Single edits to a minibinder against an IclR-type helix-turn-helix protein

Target, an HTH iclR-type domain-containing protein from Betaproteobacteria: MLMTSEPFAPDEASMDAGIEAPPAEKIKKQRMLRDVALLLAKHEVRNMKRWFEEFDRDIMLPILLGEIALHNIGTPSSGAVDGEGLPECTLKPCNAYSIAAATGLPRETVRRKVARLVELGWVSRRKNGHLYVSSGALHHFGHLMSSRELPDLIDTADRARRLLGD

Starting binder, 83 residues: MFEAYLLIKLITIAMAFSGDEKFEKLLEKVIKLLESGEFTPETAKEFADEFIKLLEKAGDDEDYQFLAEMAKQIKKEAEEEMQ

A model of the two together, with the target as the first chain:
Amino acid sequence: MLMTSEPFAPDEASMDAGIEAPPAEKIKKQRMLRDVALLLAKHEVRNMKRWFEEFDRDIMLPILLGEIALHNIGTPSSGAVDGEGLPECTLKPCNAYSIAAATGLPRETVRRKVARLVELGWVSRRKNGHLYVSSGALHHFGHLMSSRELPDLIDTADRARRLLGD
Amino acid sequence: MFEAYLLIKLITIAMAFSGDEKFEKLLEKVIKLLESGEFTPETAKEFADEFIKLLEKAGDDEDYQFLAEMAKQIKKEAEEEMQ
Repeated sequence: MLMTSEPFAPDEASMDAGIEAPPAEKIKKQRMLRDVALLLAKHEVRNMKRWFEEFDRDIMLPILLGEIALHNIGTPSSGAVDGEGLPECTLKPCNAYSIAAATGLPRETVRRKVARLVELGWVSRRKNGHLYVSSGALHHFGHLMSSRELPDLIDTADRARRLLGD
Repeated sequence: MFEAYLLIKLITIAMAFSGDEKFEKLLEKVIKLLESGEFTPETAKEFADEFIKLLEKAGDDEDYQFLAEMAKQIKKEAEEEMQ
């Protein structure tokens, strides 16, 4: 979508100018941005440590499992929903070649890591090379997402709002 | 490619923890090479080594040790790609 010939009026709440702020306000804003960056960095490291331990201390494994899961989920077709009103999701196949292209990793590296994920029980590899997240992975990590990752994300967001003066 | 993006994330985290401009300078080097298309497994190994040395000088904090461990994995993967 190209920009229109008429500029949009800025949202006063989101466009309140601090551009010409005095030096003290620039320092205050810089400290706030630093504090937000630190908060986000701490959240990221805590998350990385958790996944590191879940995947036999190999950080590439959870990244690859997530990529496989995203390919398997794909885009729900036609907006179909189940009886709970949720989008219907059917797992689509993927393969090591498409995962290597998506991650930028060599195919041999992906093959080796996928073999490890299969050995750990998190990925199913069919005879035709198709890859699927296992039912065990869906159950285990789905539980962790709802019981741990979501509350942590909400807590981080709440802390960020406090730092931004909300 | 993957090595570059993971390195950028790790260095950015170290910048946030320490405020040390040496991490910022390293990050600029990595980004510049990635943008020019000249990032290779050889440069990934070199940047990971430099990052690890900076982390060791930054202290023995558990978080710095974790970042160093992850950088060592990048170095290992890059070395395997060069073989």

The site has a largely nonpolar middle, formed by target residues A37, L38, A41, V45, M48, F52, I59, M60, I63, L105 and P106. Charged residues border it, including E44, K49, R57, D58, R112 and K113. The binder meets this surface with helices 1 and 4. All structures and outcomes here are computed, and none has been checked by experiment. Each candidate makes one edit to the current lead, which is initially the starting binder.

Candidate 1. Adding P41D to the binder should make binding weaker. Position 41 lies in helix 3, and neither proline nor aspartate holds a steady contact with the target. Elsewhere, binder E81 gains a hydrogen bond to target T109. The contacts do not explain the loss, and the edit is dropped.

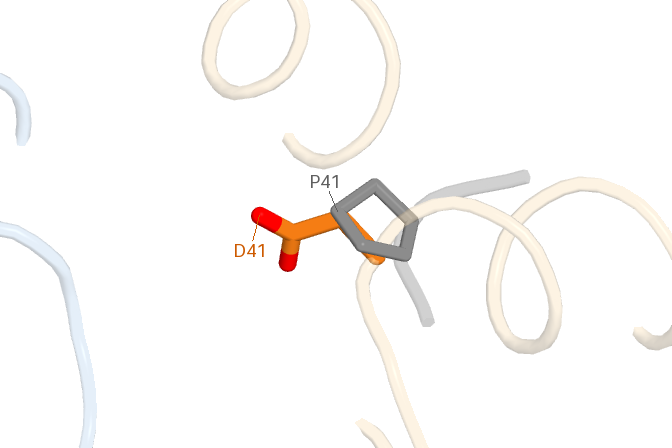
P41D, with the old side chain gray and the new one orange; target residues, blue in these close-ups, are too distant to appear here. Only one of the repeated predictions is pictured each time, with dashes for its possible hydrogen bonds; a bond that most other predictions lack is treated as absent in the text.

Candidate 2. With M70E, the predicted interface is far worse than that of the current lead. Binder M70, in helix 4, rests against target M48 and I59, whereas the glutamate variant yields no reliable bound arrangement. A carboxylate would have to shed water to sit among these nonpolar side chains, which probably accounts for the result.

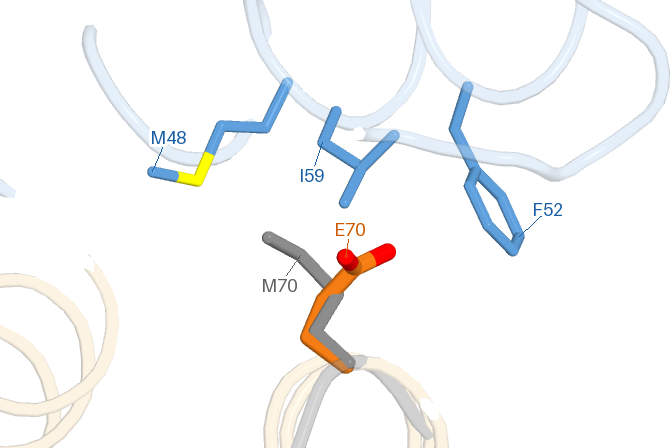
M70E laid onto the earlier pose, with target M48, F52 and I59.

Candidate 3. Q73F reads as a large predicted loss for binding. Binder Q73, also in helix 4, hydrogen bonds to the backbone of target loop residues R57 and I59. With phenylalanine, the binder cannot be placed with confidence. The ring can make neither bond, and it may leave the loop's polar backbone covered but unpaired.

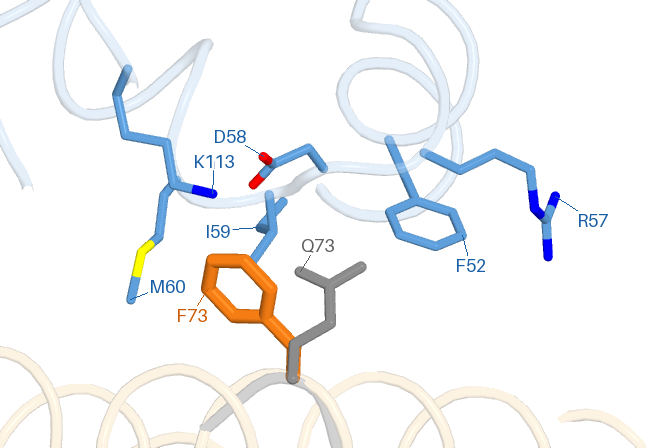
Q73F laid onto the earlier pose, near target R57, D58, I59 and M60.

Candidate 4. E69I should tighten binding. In helix 4, binder E69 lies against target F52 and forms a salt bridge with R57. Isoleucine keeps the F52 contact and gives up the bridge, and binder Q73 also loses its bond to the R57 backbone. A nonpolar neighbor for the aromatic ring appears to be worth more than these polar links. E69I is carried forward into the current lead.

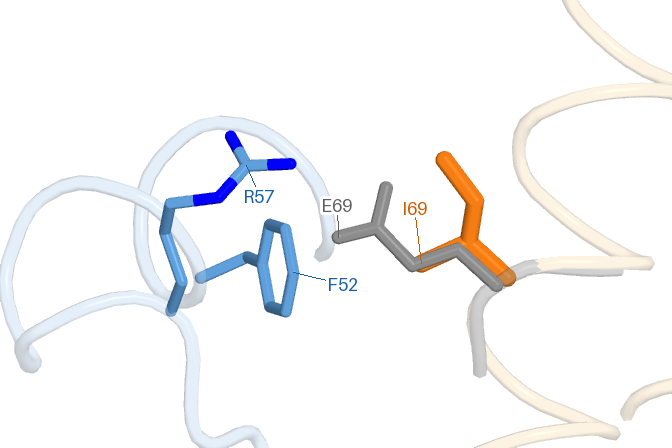
E69I with target F52 and R57.

Candidate 5. The modelled interface for M70Q falls far below that of the current lead, where binder M70 now touches target M48, F52 and I59. No dependable pose emerges for the variant. Glutamine is uncharged and close to methionine in length, so this result and M70E together suggest that polarity itself is poorly tolerated here.

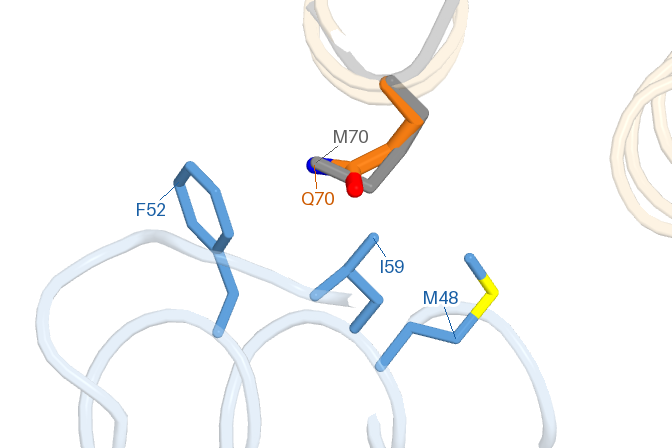
M70Q laid onto the earlier pose, with target M48, F52 and I59.

Candidate 6. Q73R amounts to a large predicted loss. In the current lead, binder Q73 hydrogen bonds to target D58 and to the backbone of I59. Arginine might seem a natural partner for D58, yet the variant has no trustworthy placement on the target. Since phenylalanine fares similarly, the loop probably needs glutamine's particular reach and its amide, which both donates and accepts hydrogen bonds.

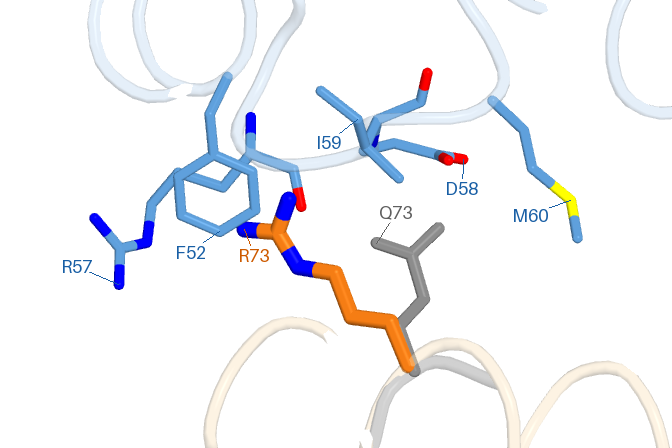
Q73R laid onto the earlier pose, near target R57, D58, I59 and M60.

Candidate 7. Introducing F2L is expected to make binding tighter. At the start of helix 1, binder F2 contacts target M60, I63 and L105. Leucine retains all three and adds a backbone-to-backbone hydrogen bond with target T103, while binder L6 comes into contact with M60 and I63. The smaller side chain seems to let this end of the helix settle closer. The current lead now carries F2L/E69I.

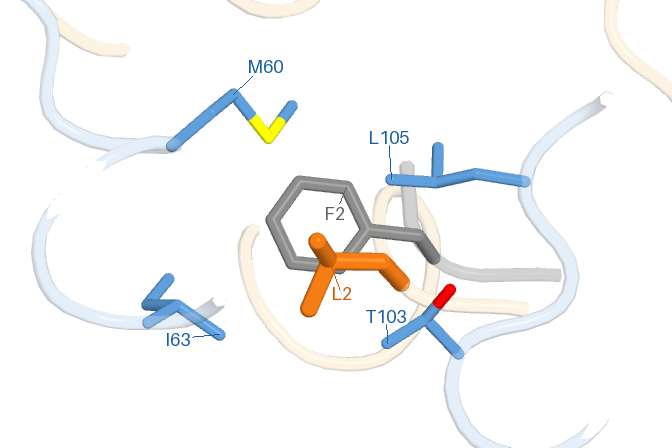
F2L with target M60, I63, T103 and L105.

Candidate 8. For E62G, the predicted interface is about equal to that of the current lead. Binder E62, in helix 4, only grazes target K49, and glycine has no lasting contact. Removing the side chain apparently costs little, and the edit is not kept.

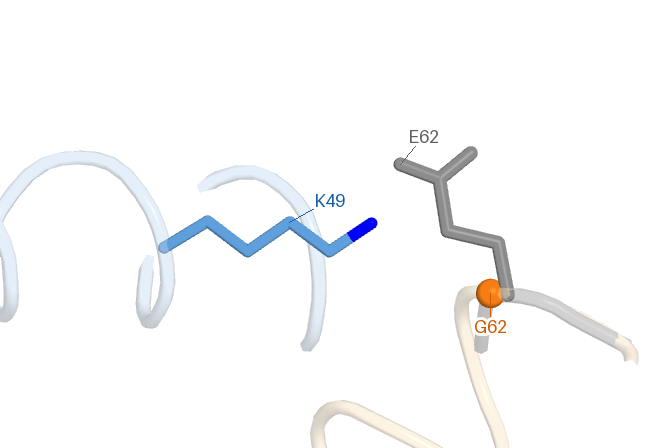
E62G with target K49.

Candidate 9. M70V counts as a predicted gain for binding. In the current lead, binder M70 touches target F52 and I59. Valine instead meets M48 and I59, and binder I13 picks up a contact with target E44. Unlike glutamate and glutamine, valine keeps the position nonpolar, and its compact shape may let the surfaces fit more closely. The current lead becomes F2L/E69I/M70V.

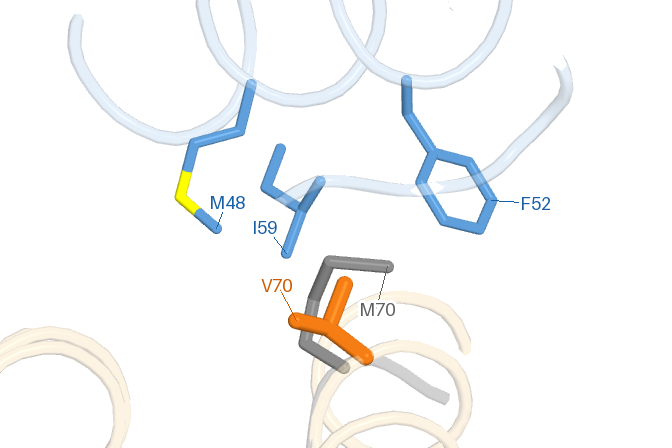
M70V with target M48, F52 and I59.

Candidate 10. E62D should leave binding about the same. Binder E62 forms a salt bridge with target K49 in the current lead, and the shorter aspartate makes no persistent contact. As with glycine, the position seems dispensable, perhaps because neighboring binder D63 can also pair with K49. The lead is unchanged.

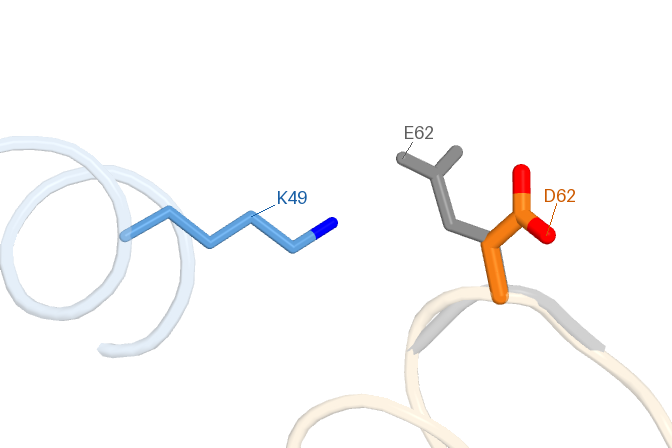
E62D with target K49.

Candidate 11. The computed interface with L6W is worse than that of the current lead. Binder L6, in helix 1, sits against target M60 and I63, and tryptophan extends this to M48, W51 and I59. However, three other contacts disappear: binder E3 with M60, L10 with M48 and V70 with I59. The large ring probably makes its new contacts by crowding out its neighbors, and it is not retained.

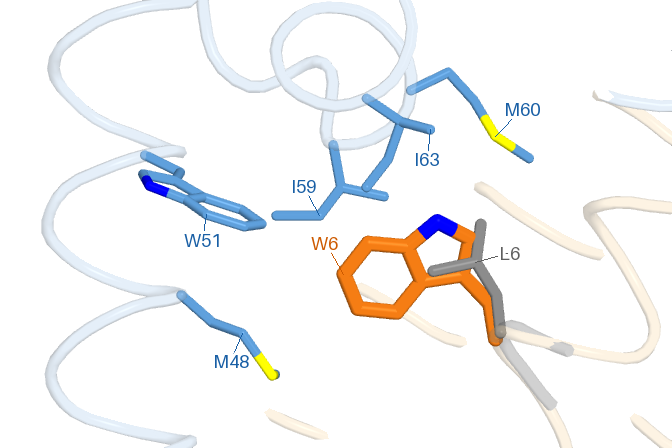
L6W with target M48, W51, I59, M60 and I63.

Candidate 12. L2F, which restores the starting residue, registers as a predicted loss. Phenylalanine still reaches target M60, I63 and L105, but the backbone bond to T103 is gone. Binder E3 also leaves M60, and L6 leaves both M60 and I63. This mirrors candidate 7 and supports the inference that the ring holds helix 1 away from the target. Leucine stays.

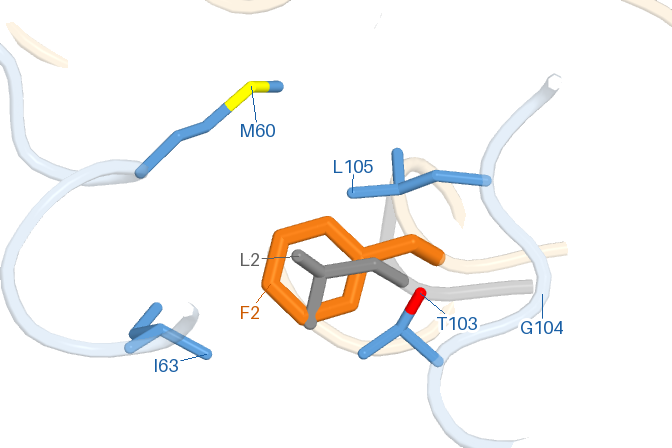
L2F with target M60, I63, T103, G104 and L105.

Candidate 13. Adding E81Q should make no real difference to binding. Near the end of helix 4, binder E81 lies against target P106, and glutamine does the same. This contact does not seem to depend on charge. The edit is not adopted.

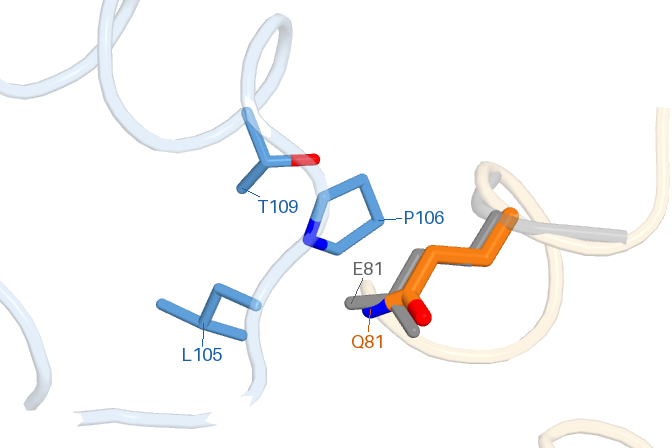
E81Q with target L105, P106 and T109.

Candidate 14. E80P gives a poorer predicted interface than the current lead. Binder E80, in helix 4, forms a salt bridge with target R112, while proline has no stable contact. Binder L2 and E3 also lose touch with target M60, and Q73 trades its hydrogen bond to D58 for one to the R57 backbone. Proline lacks the backbone NH that a helix uses, so distortion may contribute alongside the missing bridge. Glutamate stays.

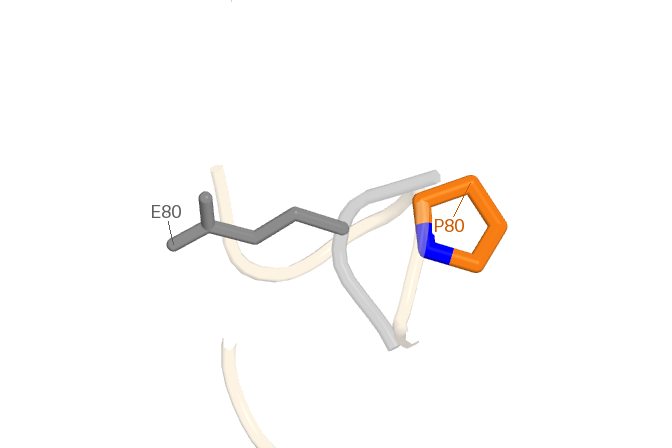
E80P, with the current lead laid onto the new pose and no target residue near enough to draw.

Candidate 15. E81Y is predicted to be roughly neutral for binding. Where binder E81 touches only target P106, tyrosine also reaches L105 and T109, although binder I13 loses its contact with target E44. Covering more surface at this edge brings no evident benefit, and the lead is unchanged.

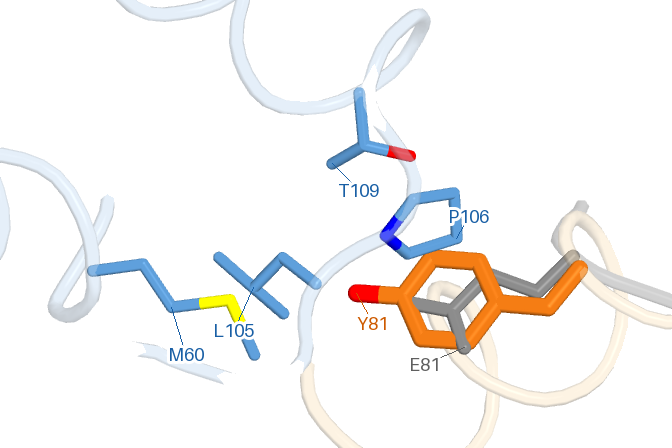
E81Y with target M60, L105, P106 and T109.

Candidate 16. With F17M, binding is expected to stay much as it is. Binder F17, in helix 1, covers target L38, A41, K42 and V45. Methionine merely brushes L38 and K42, while binder D63 gains a contact with V45. The ring's broad contact may therefore contribute less than its extent suggests. F17 remains in the lead.

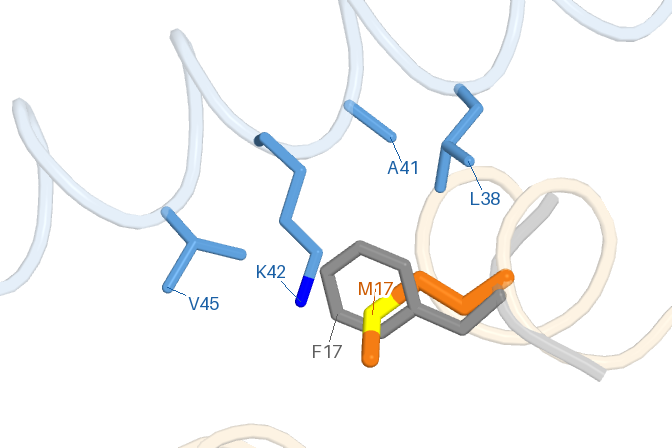
F17M with target L38, A41, K42 and V45.

Candidate 17. The modelled interface for L6K is far worse than that of the current lead. Of leucine's two target partners, lysine keeps I63 and loses M60. Binder L2 loses its backbone bond to target T103 and E3 leaves M60, though binder K9 gains packing against E44. A positive charge on this nonpolar patch probably unseats the start of helix 1.

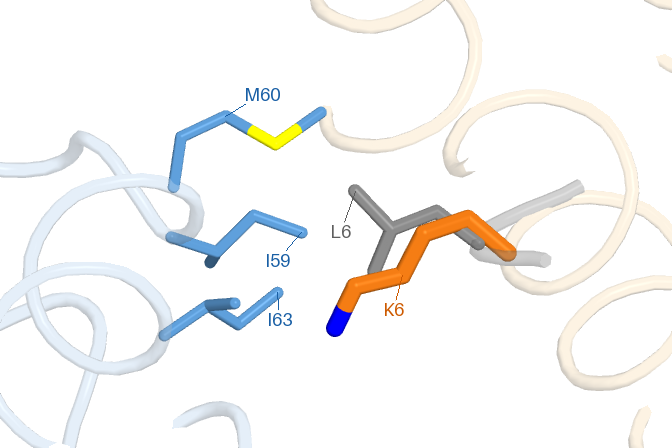
L6K with target I59, M60 and I63.

Candidate 18. L6R represents a large predicted loss for binding. Arginine holds neither of leucine's contacts with target M60 and I63, and the binder shifts on the target. Binder L2 loses I63, L105 and its backbone bond to T103. Taken with tryptophan and lysine, this suggests that position 6 needs a side chain that is both nonpolar and moderate in size.

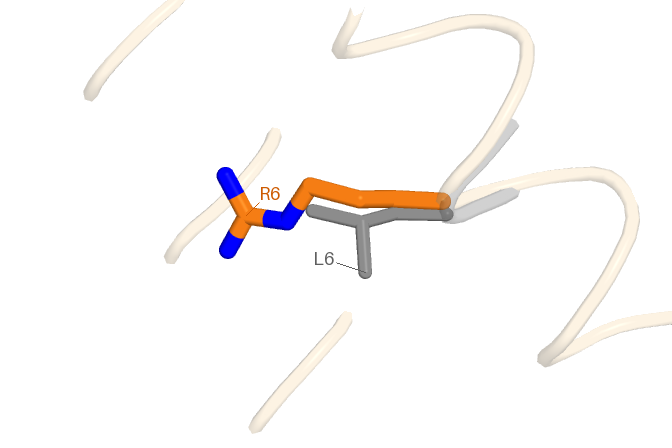
L6R, with the current lead laid onto the new pose and no target residue near enough to draw.

The best design overall carries F2L/E69I/M70V. Its interface is modelled with confidence and is predicted to be far better than that of the starting binder.

Final binder: MLEAYLLIKLITIAMAFSGDEKFEKLLEKVIKLLESGEFTPETAKEFADEFIKLLEKAGDDEDYQFLAIVAKQIKKEAEEEMQ

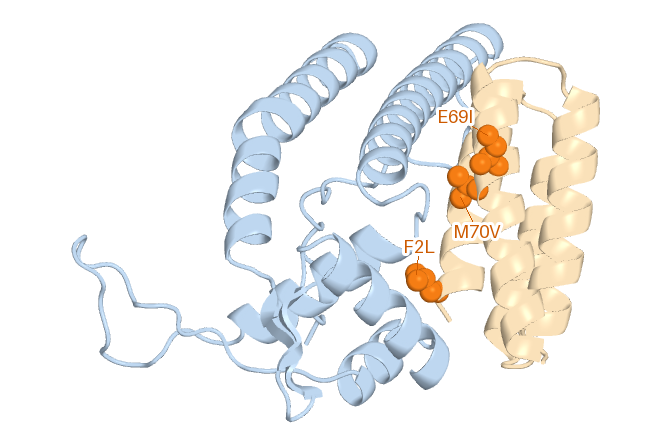
The final complex, with the target pale blue, the binder pale orange and the side chains changed by F2L/E69I/M70V as orange spheres.

The predictions favor aliphatic side chains of modest size over the target's nonpolar middle. Leucines at binder positions 2 and 6 suit the patch around target M60 and I63, with L2 also reaching L105 and bonding to the T103 backbone. Isoleucine at 69 suits target F52, and valine at 70 suits M48 and I59. Among polar contacts, the predictions strongly favor glutamine at 73 against the target loop at D58 and I59. They also prefer glutamate at 80, facing R112, although the only alternative tried is proline.

Binder positions 17, 62 and 81 tolerate the edits tried without predicted gain. Binder L10, I13, A16 and F66 supply further nonpolar contact, and K9, D63 and E77 form salt bridges with target E44, K49 and R112/K113, respectively, but their importance is untested. The predictions argue against aromatic bulk at 2, 6 and 73, positive charge at 6 and 73, polar side chains at 70, proline at 80 and, for reasons the contacts do not reveal, aspartate at 41.